# A minibinder for a polymerase beta nucleotidyltransferase domain

Our target was a polymerase beta nucleotidyltransferase domain-containing protein from a Candidatus Aminicenantes bacterium, and our binder was a helical protein of 87 residues. Every structure and every effect on binding described here came from computation, and none from experiment.

Target sequence: MKALQEAKKLSIVLAKEFPYERAYLFGSVLKKGRFTRHSDIDIVIKDLDETLFLKAYAFLLGKSNFPVDLKPWELLDEHARKKVEGEGVVLDGEG

Starting binder: QAAAARARGGGRFSPRLQALLYAMLALLLRRKFPGWSEEIVERNAVEAVASNDDLRALFRLVDTLAEEVFGDGSRFKRFLEEFLSRQ

In silico complex, binder last:
């Protein structure tokens, strides 16, 4: 799937520019038949400096061919965190 | 801050545009993450605008956040088109 390959490429460049513990790919990009051209690449990022959030977001949007939805792990509720951990794919930035 | 971007020549990235983008991003971020302090919000907007010379990425960011906050990105599309036509 082209969006999954793109998400992995984005994670490589993101990890070079921004310090964070972990990023997860989540949402419709992982669900067969649910991802469309209008769907976002949903990324949850853990332990990114809060003051760098928009800088990182703009960085991703400048490089992505798909819409990106970036969310801080720290603002997710417990239910959402469990879903991301159970259903998400870890983006380790090494490709 | 903006001086480095202008030194690259021919950009559409004026001090007035920087101030507008800063204000829009700060407003949108306050709405999206109401639990963040004003310091965090302001630092975010500054870091995004001052250190990023990719104007299209910044417009995509504004459009993306506005759609999430207001649920209608079409209003910002018209604004962006008018603003770009004046550059």
């Amino acid at each position: 799937m082209k969006a999954l390959q793109e998400a992995k490429k984005l994670s490589i460049v993101l990890a070079k520019e921004f310090p964070y513990e972990r990023a997860y790919l989540f949402g419709s990009v992982l669900k067969k038949g649910r991802f469309t051209r209008h769907s976002d690449i949903d990324i949850v990022i853990k332990d990114l400096d809060e003051t760098l959030f928009l800088k990182a977001y703009a960085f991703l949007l400048g490089k992505s061919n798909f819409p990106v939805d970036l969310k801080p792990w720290e603002l997710l509720d417990e239910h959402a965190r469990k879903k991301v951990e159970g259903e998400g794919v870890v983006l380790d930035g090494e490709g | 801050q903006a001086a480095a971007a202008r030194a690259r020549g021919g950009g559409r990235f004026s001090p007035r545009l920087q101030a507008l983008l800063y204000a829009m991003l700060a407003l949108l971020l306050r709405r999206k993450f109401p639990g963040w302090s004003e310091e965090i919000v302001e630092r975010n907007a500054v870091e995004a605008v001052a250190s990023n010379d990719d104007l299209r990425a910044l417009f995509r960011l504004v459009d993306t956040l506005a759609e999430e906050v207001f649920g209608d990105g079409s209003r910002f599309k018209r604004f962006l088109e008018e603003f770009l036509s004046r550059q």

The site ran along a target helix from Glu50 to Gly62, through a loop, and on to the strand from Val68 to Pro72 and nearby Leu75. At the outset, the binder's helix 3 lay against the beginning of that helix, and its helix 4 covered the far end. Helix 2 touched the target's Leu54, while the binder's loop residues Phe33 and Trp36 rested on the target's Phe53 and Leu75. Each variant was built on the best design so far, the current lead, and compared with it.

## Helix 3 and the target helix

We began with I40T, and predicted affinity stayed about the same. Ile40, in binder helix 3, had leaned against the target's Glu50. Threonine, also branched but polar, kept that contact and added a hydrogen bond, while the binder's Glu68 gained one to the target's Tyr57. The extra bonds brought no clear benefit, and the starting design remained the current lead.

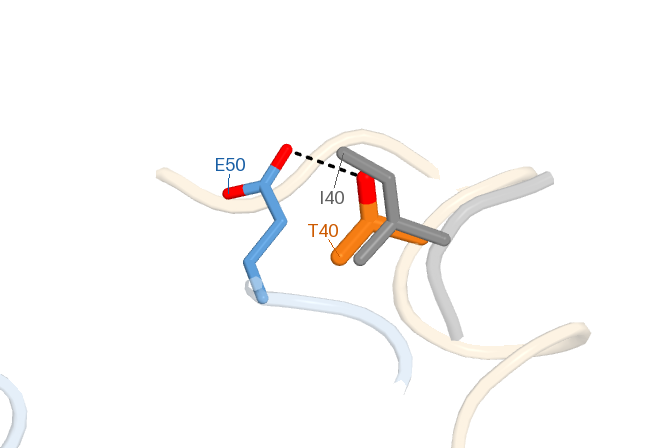
I40T beside the target's Glu50, with the old side chain gray, the new one orange and target residues blue. These views use one predicted model apiece and draw its polar contacts as dashes; the text goes by what most predictions agree on, which may be fewer bonds.

With N44D and S51I together, computed binding went down. Asn44 in helix 3 had hydrogen-bonded to the target backbone at Glu50, Phe53 and Leu54. Aspartate lost the bond to Glu50, perhaps because its side chain cannot donate a hydrogen bond. Farther along the binder helix, Ile51 pressed against the target's Lys55, which serine had only grazed. Either substitution could have been responsible, and neither was kept.

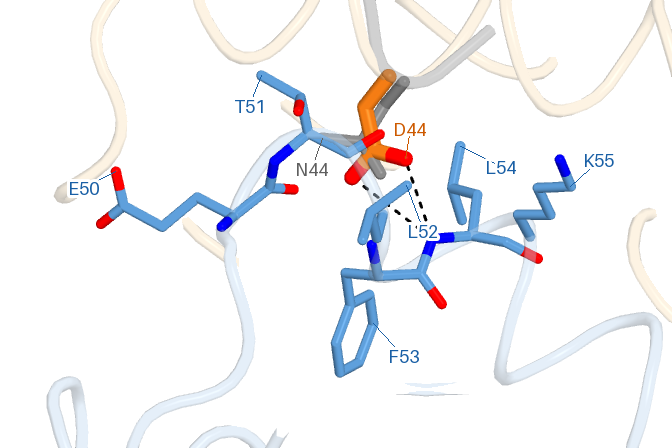
N44D with the target's Glu50 through Lys55.

Next came N44T with E68Q, and predicted affinity rose. Thr44 preserved asparagine's backbone hydrogen bonds and added one to the target's Thr51. In helix 4, Glu68 had sat near the target's Asp69, negative against negative. Glutamine removed that pairing and hydrogen-bonded to the target's Tyr57 and Val68 backbone. The binder's Thr64 also settled against the target's Tyr57 and Leu61, although some contacts elsewhere lapsed. Both substitutions made chemical sense, but we could not divide the credit. This became the current lead.

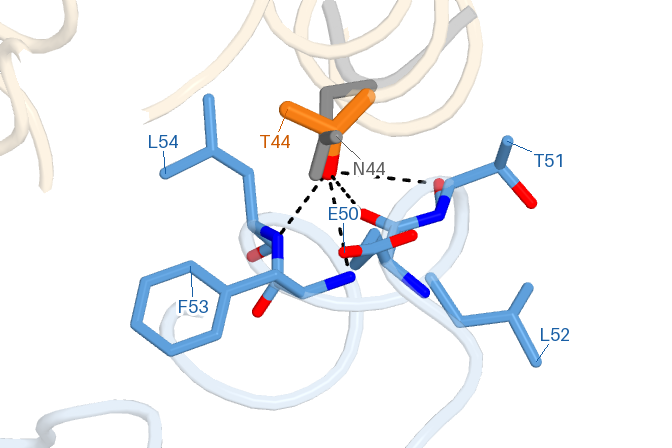
N44T with the target's Glu50 through Leu54.

A48L made the modelled interaction weaker. Ala48 in helix 3 had sat against the target's Leu54. Leucine also reached the target's Lys55, but the binder's Ser51 lost its own contact with that lysine. The helices probably approached too closely here for a larger side chain, so alanine stayed.

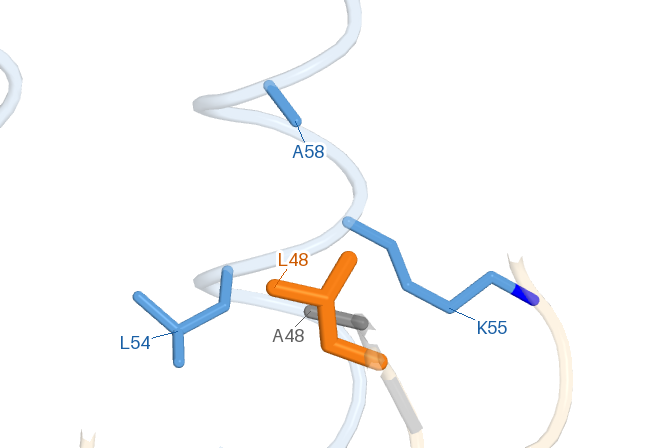
A48L facing the target's Leu54, Lys55 and Ala58.

For L20S, computed binding hardly moved. Neither leucine nor serine at this helix 2 position made lasting contact with the target, which fitted the result despite small shifts elsewhere in the interface. The current lead was unchanged.

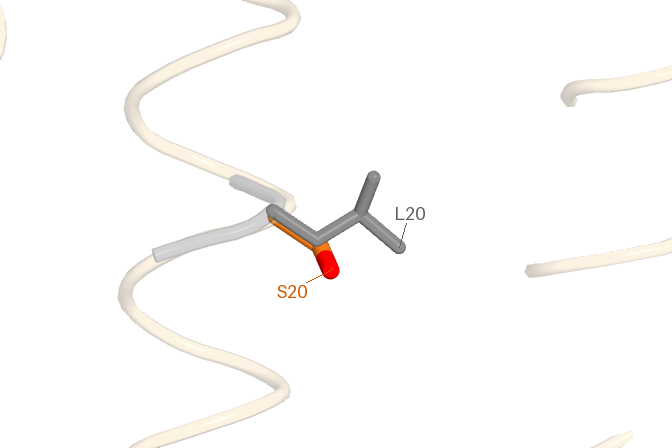
L20S, with no target residue near enough to be drawn.

When L29I was combined with A48W, predicted affinity fell sharply. Ile29 in helix 2 touched the target's Leu54, as leucine had. Trp48 spread across the target's Leu54, Lys55 and Ala58, while the binder's Leu25, Thr44 and Ser51 each lost contact with a target neighbor. Crowding at position 48 would fit both this and the leucine variant, though L29I may have contributed. The pair was dropped.

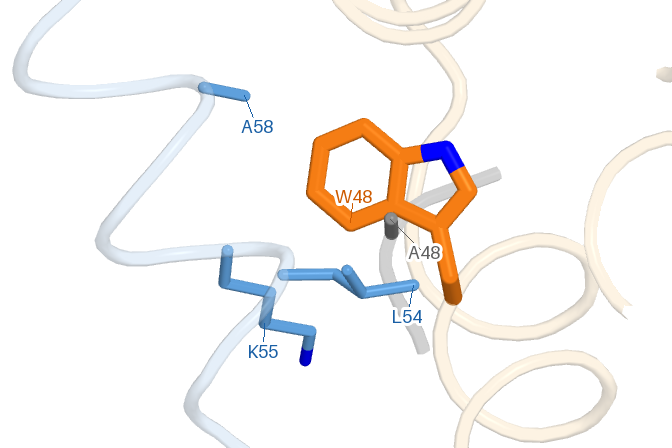
A48W against the target's Leu54, Lys55 and Ala58.

## The binder's loop and its flanking helices

G35Y with T64M sent computed binding far down. Gly35 in the loop had just brushed the target's Leu75, and Thr64 in helix 4 had lain against the target's Tyr57 and Leu61. The variant could not be placed reliably, so we had no new contacts to read. Losing a flexible glycine or lengthening an interface side chain might each have hurt, and neither was retained.

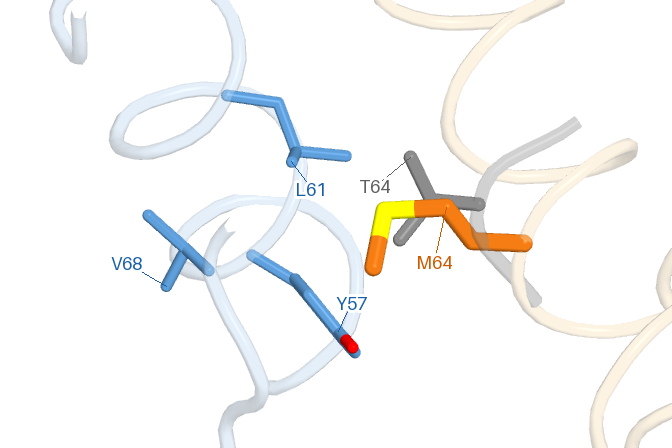
T64M near the target's Tyr57, Leu61 and Val68.

Predicted affinity was also much lower with W36R and A45L. Trp36 had covered the target's Glu50, Phe53, Pro72 and Leu75, while Ala45 in helix 3 lay at the edge of the target's Leu54. Again the binding position was uncertain. Arginine would seem a poor replacement for a broad ring on this largely nonpolar patch, but leucine might also have crowded the helices. We kept the current lead.

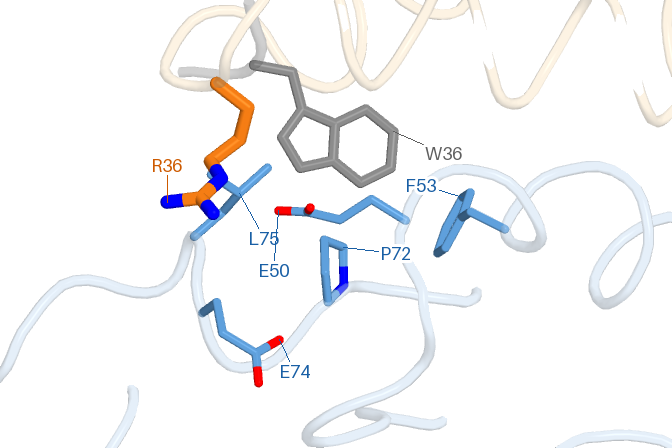
W36R, laid onto the earlier design's pose, with the target's Glu50, Phe53, Pro72, Glu74 and Leu75.

F33Y left the modelled interaction about as strong as before. Like phenylalanine, tyrosine in this loop position lay against the target's Phe53, Pro72 and Leu75. It gained a hydrogen bond to the target's Leu70 backbone but lost contact with Lys71, and the binder's Thr44 eased away from the target's Thr51. Gains and losses may have cancelled, and Phe33 stayed.

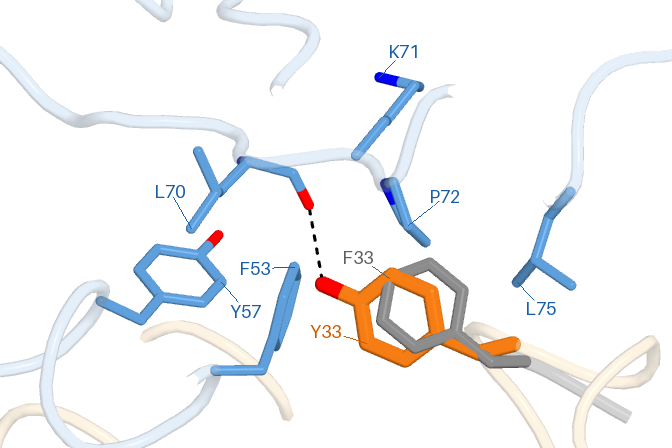
F33Y among the target's Phe53, Tyr57, Leu70, Lys71, Pro72 and Leu75.

## Around the target's Glu50 and Leu54

We returned to helix 3 with I40Y, and predicted affinity fell. Tyrosine touched the target's Glu50 just as isoleucine had, so the contacts offered no explanation. Since threonine had been tolerated, a large ring may have fitted this spot poorly. Ile40 was retained.

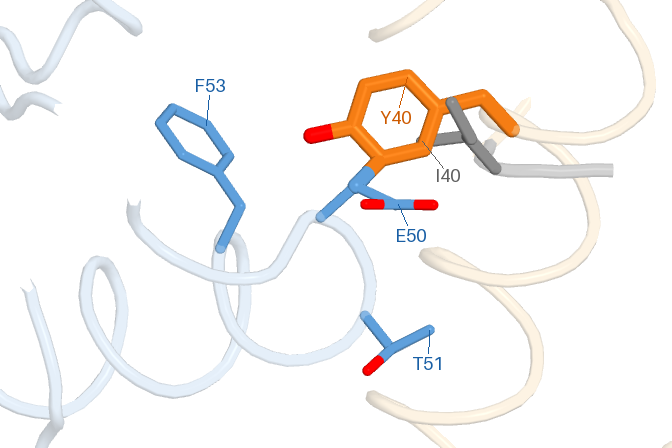
I40Y near the target's Glu50, Thr51 and Phe53.

I40E paired with L61I made the modelled interaction weaker. Glu40 put a negative charge beside the target's Glu50, although the binder's Arg43 formed a salt bridge to that residue. In helix 4, the binder's Leu61 had touched the target's Leu54, Tyr57 and Leu61. Isoleucine, which branches closer to the backbone, kept Leu54 and reached Ala58 but let go of the others. Repulsion and altered packing were both plausible causes, and the pair was set aside.

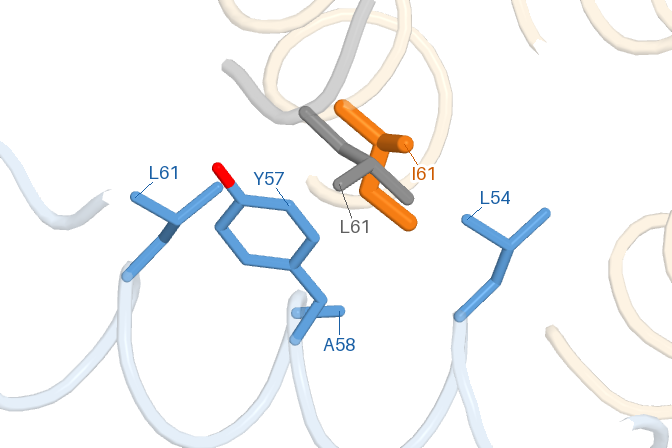
L61I facing the target's Leu54, Tyr57, Ala58 and Leu61.

With I40F alone, computed binding went down steeply. Phenylalanine still met the target's Glu50, and no other contact changed. This strengthened the suspicion that aromatic rings did not suit position 40, without explaining why phenylalanine fared worse than tyrosine. The current lead stood.

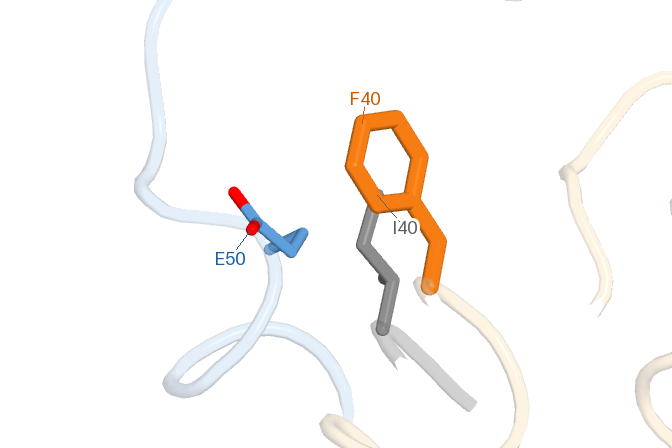
I40F beside the target's Glu50.

A variant carrying A45I, E47H, L61Y and Q68N had far lower predicted affinity. It enlarged the binder's Ala45 and Leu61, both near the target's Leu54. It also replaced Glu47, which had formed a salt bridge with the target's Lys55, and shortened Gln68, the hydrogen-bond partner of the target's Tyr57. No dependable arrangement of the complex emerged. We could not single out a cause, and all four were discarded.

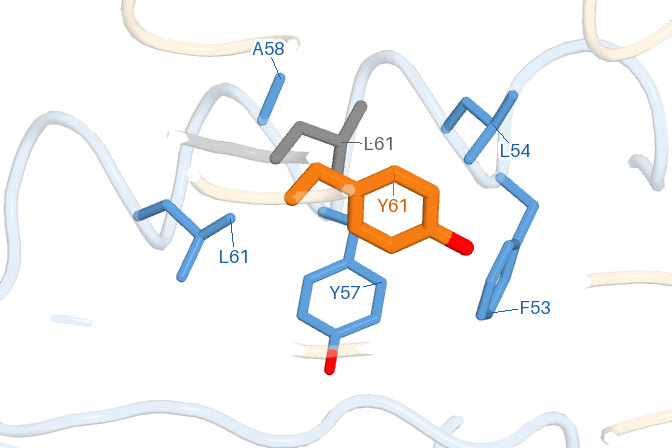
L61Y with the target's Phe53, Leu54, Tyr57, Ala58 and Leu61.

## The target strand and the adjoining surface

R12L, K32R, S74R and R75P came together, and computed binding went up. Only position 32, in helix 2, made sustained contact with the target. Arginine there kept lysine's salt bridge to the target's Asp69, though it also approached the positive Lys71. Elsewhere, the binder's Trp36 regained a hydrogen bond to the target's Glu50, and its Arg60 bonded to the target backbone at Leu61 and Ser64, while its Leu25 left the target's Leu54. The substitutions in a loop and helix 5 might have acted indirectly, so none could claim the gain alone. All four entered the current lead.

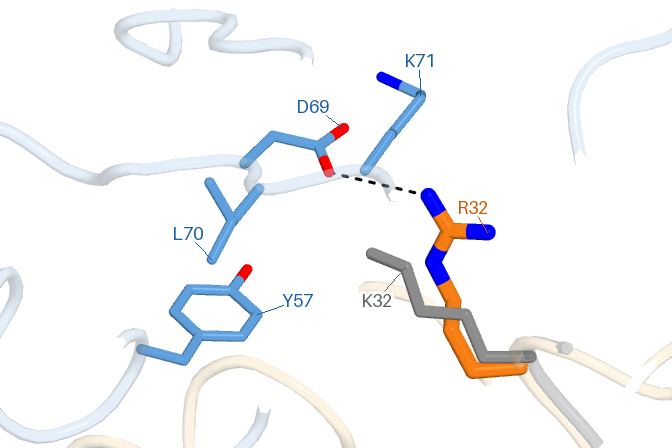
K32R near the target's Tyr57, Asp69, Leu70 and Lys71.

On this new background, F33Y lowered predicted affinity. Tyrosine again traded contact with the target's Lys71 for a hydrogen bond to the Leu70 backbone. This time, however, the binder's Trp36 lost its bond to the target's Glu50, and its Thr44 lost those to the target backbone at Thr51 and Phe53. That disturbance may have outweighed the new bond, and phenylalanine was kept.

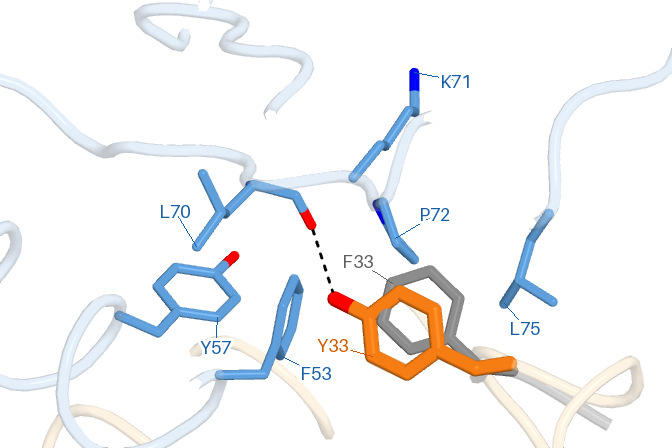
F33Y with the target's Phe53, Tyr57, Leu70 through Pro72, and Leu75.

After L29A, the modelled interaction got stronger. Leu29 in helix 2 had rested on the target's Leu54, which alanine scarcely reached. The binder's Trp36 also gave up some packing against the target's Glu50 and Pro72. These losses did not explain the improvement, though a smaller side chain may have let the binder settle more comfortably. This variant became the current lead.

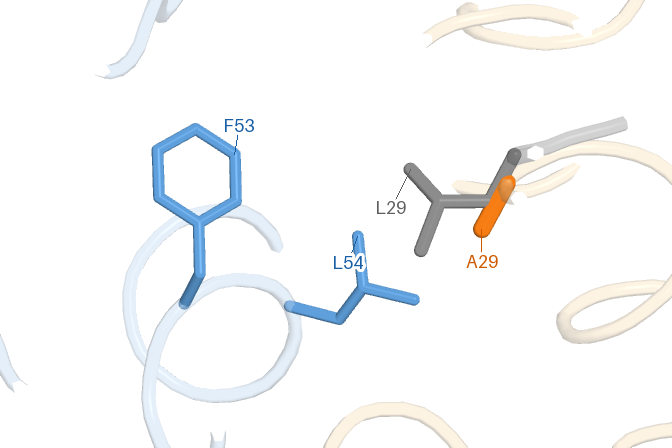
L29A near the target's Phe53 and Leu54.

R43E with Q68K made little difference to computed binding. Glu43 in helix 3 touched the target's Thr51, as arginine had. Lys68 exchanged glutamine's hydrogen bond to the target's Tyr57 for salt bridges with the target's Asp40 and Asp69. A positive charge complemented that acidic patch, but the pair gave no net advantage and was not carried forward.

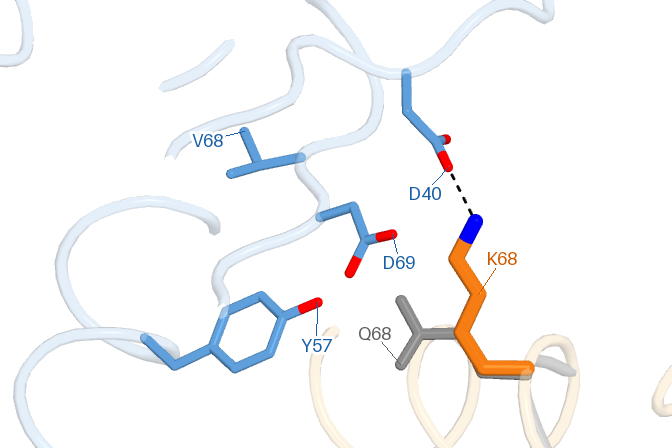
Q68K among the target's Asp40, Tyr57, Val68 and Asp69.

Predicted affinity dropped a long way with I40V and L65D. Valine maintained isoleucine's contact with the target's Glu50. Leu65 in helix 4 had lightly touched the target's Leu54 and Tyr57, whereas aspartate had no consistent target partner. The binder's Arg60 lost its backbone bond to the target's Ser64, and its Thr64 parted from the target's Leu61. A charge in this nonpolar setting may have unsettled helix 4, but valine's share was unknown. Neither was adopted.

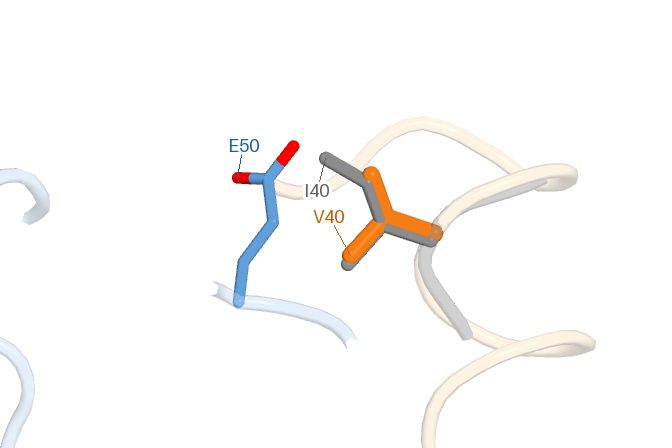
I40V beside the target's Glu50.

F33Y combined with S85A left predicted affinity essentially level. Tyrosine preserved phenylalanine's contacts with the target's Phe53, Pro72 and Leu75, and once more bonded to the Leu70 backbone. Position 85 in helix 5 stayed clear of the target as either residue. In none of these backgrounds had the added hydroxyl come with a predicted gain, and the current lead stayed in place.

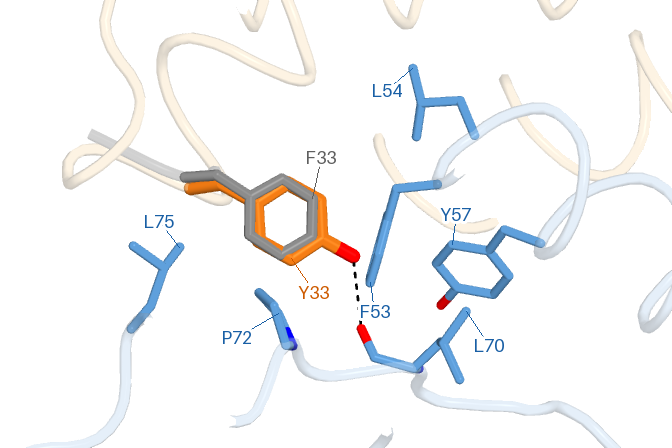
F33Y surrounded by the target's Phe53, Leu54, Tyr57, Leu70, Pro72 and Leu75.

## The interface as a whole

The best design was the L29A variant, which also carried R12L, K32R, N44T, E68Q, S74R and R75P. Its predicted affinity was far higher than that of the starting binder, and its interface was modelled with confidence.

Final binder: QAAAARARGGGLFSPRLQALLYAMLALLARRRFPGWSEEIVERTAVEAVASNDDLRALFRLVDTLAEQVFGDGRPFKRFLEEFLSRQ

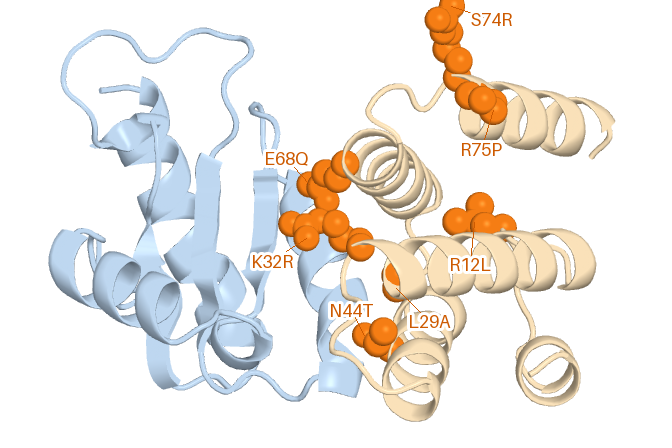
The final complex, with the target pale blue, the binder pale orange and side chains that differ from the start as orange spheres.

So what did this target want? The predictions favored close nonpolar coverage of its helix, with the binder's Ala48 and Leu61 against the target's Leu54, and the binder's Leu61 and Thr64 against the target's Tyr57 and Leu61. Small side chains suited binder positions 29 and 48. The binder's aromatic Phe33 and Trp36 covered the target's Phe53 and Leu75, and position 40 accommodated isoleucine or threonine beside the target's Glu50.

Around that core, the favored design used Thr44 and Arg60 to hydrogen-bond to the target backbone, and Arg32 to pair with the target's Asp69. Neutral Gln68 reached the target's Tyr57, with lysine a plausible alternative. Several of these residues arrived in groups, so their individual value remained uncertain.

The predictions argued most directly against bulk at binder position 48 and aromatic rings at 40. More tentatively, they discouraged negative charge at 40, 44, 65 and 68, and replacing Trp36 with arginine. An added contact or hydrogen bond did not by itself raise predicted affinity, so each deserves to be weighed against what its neighbors give up.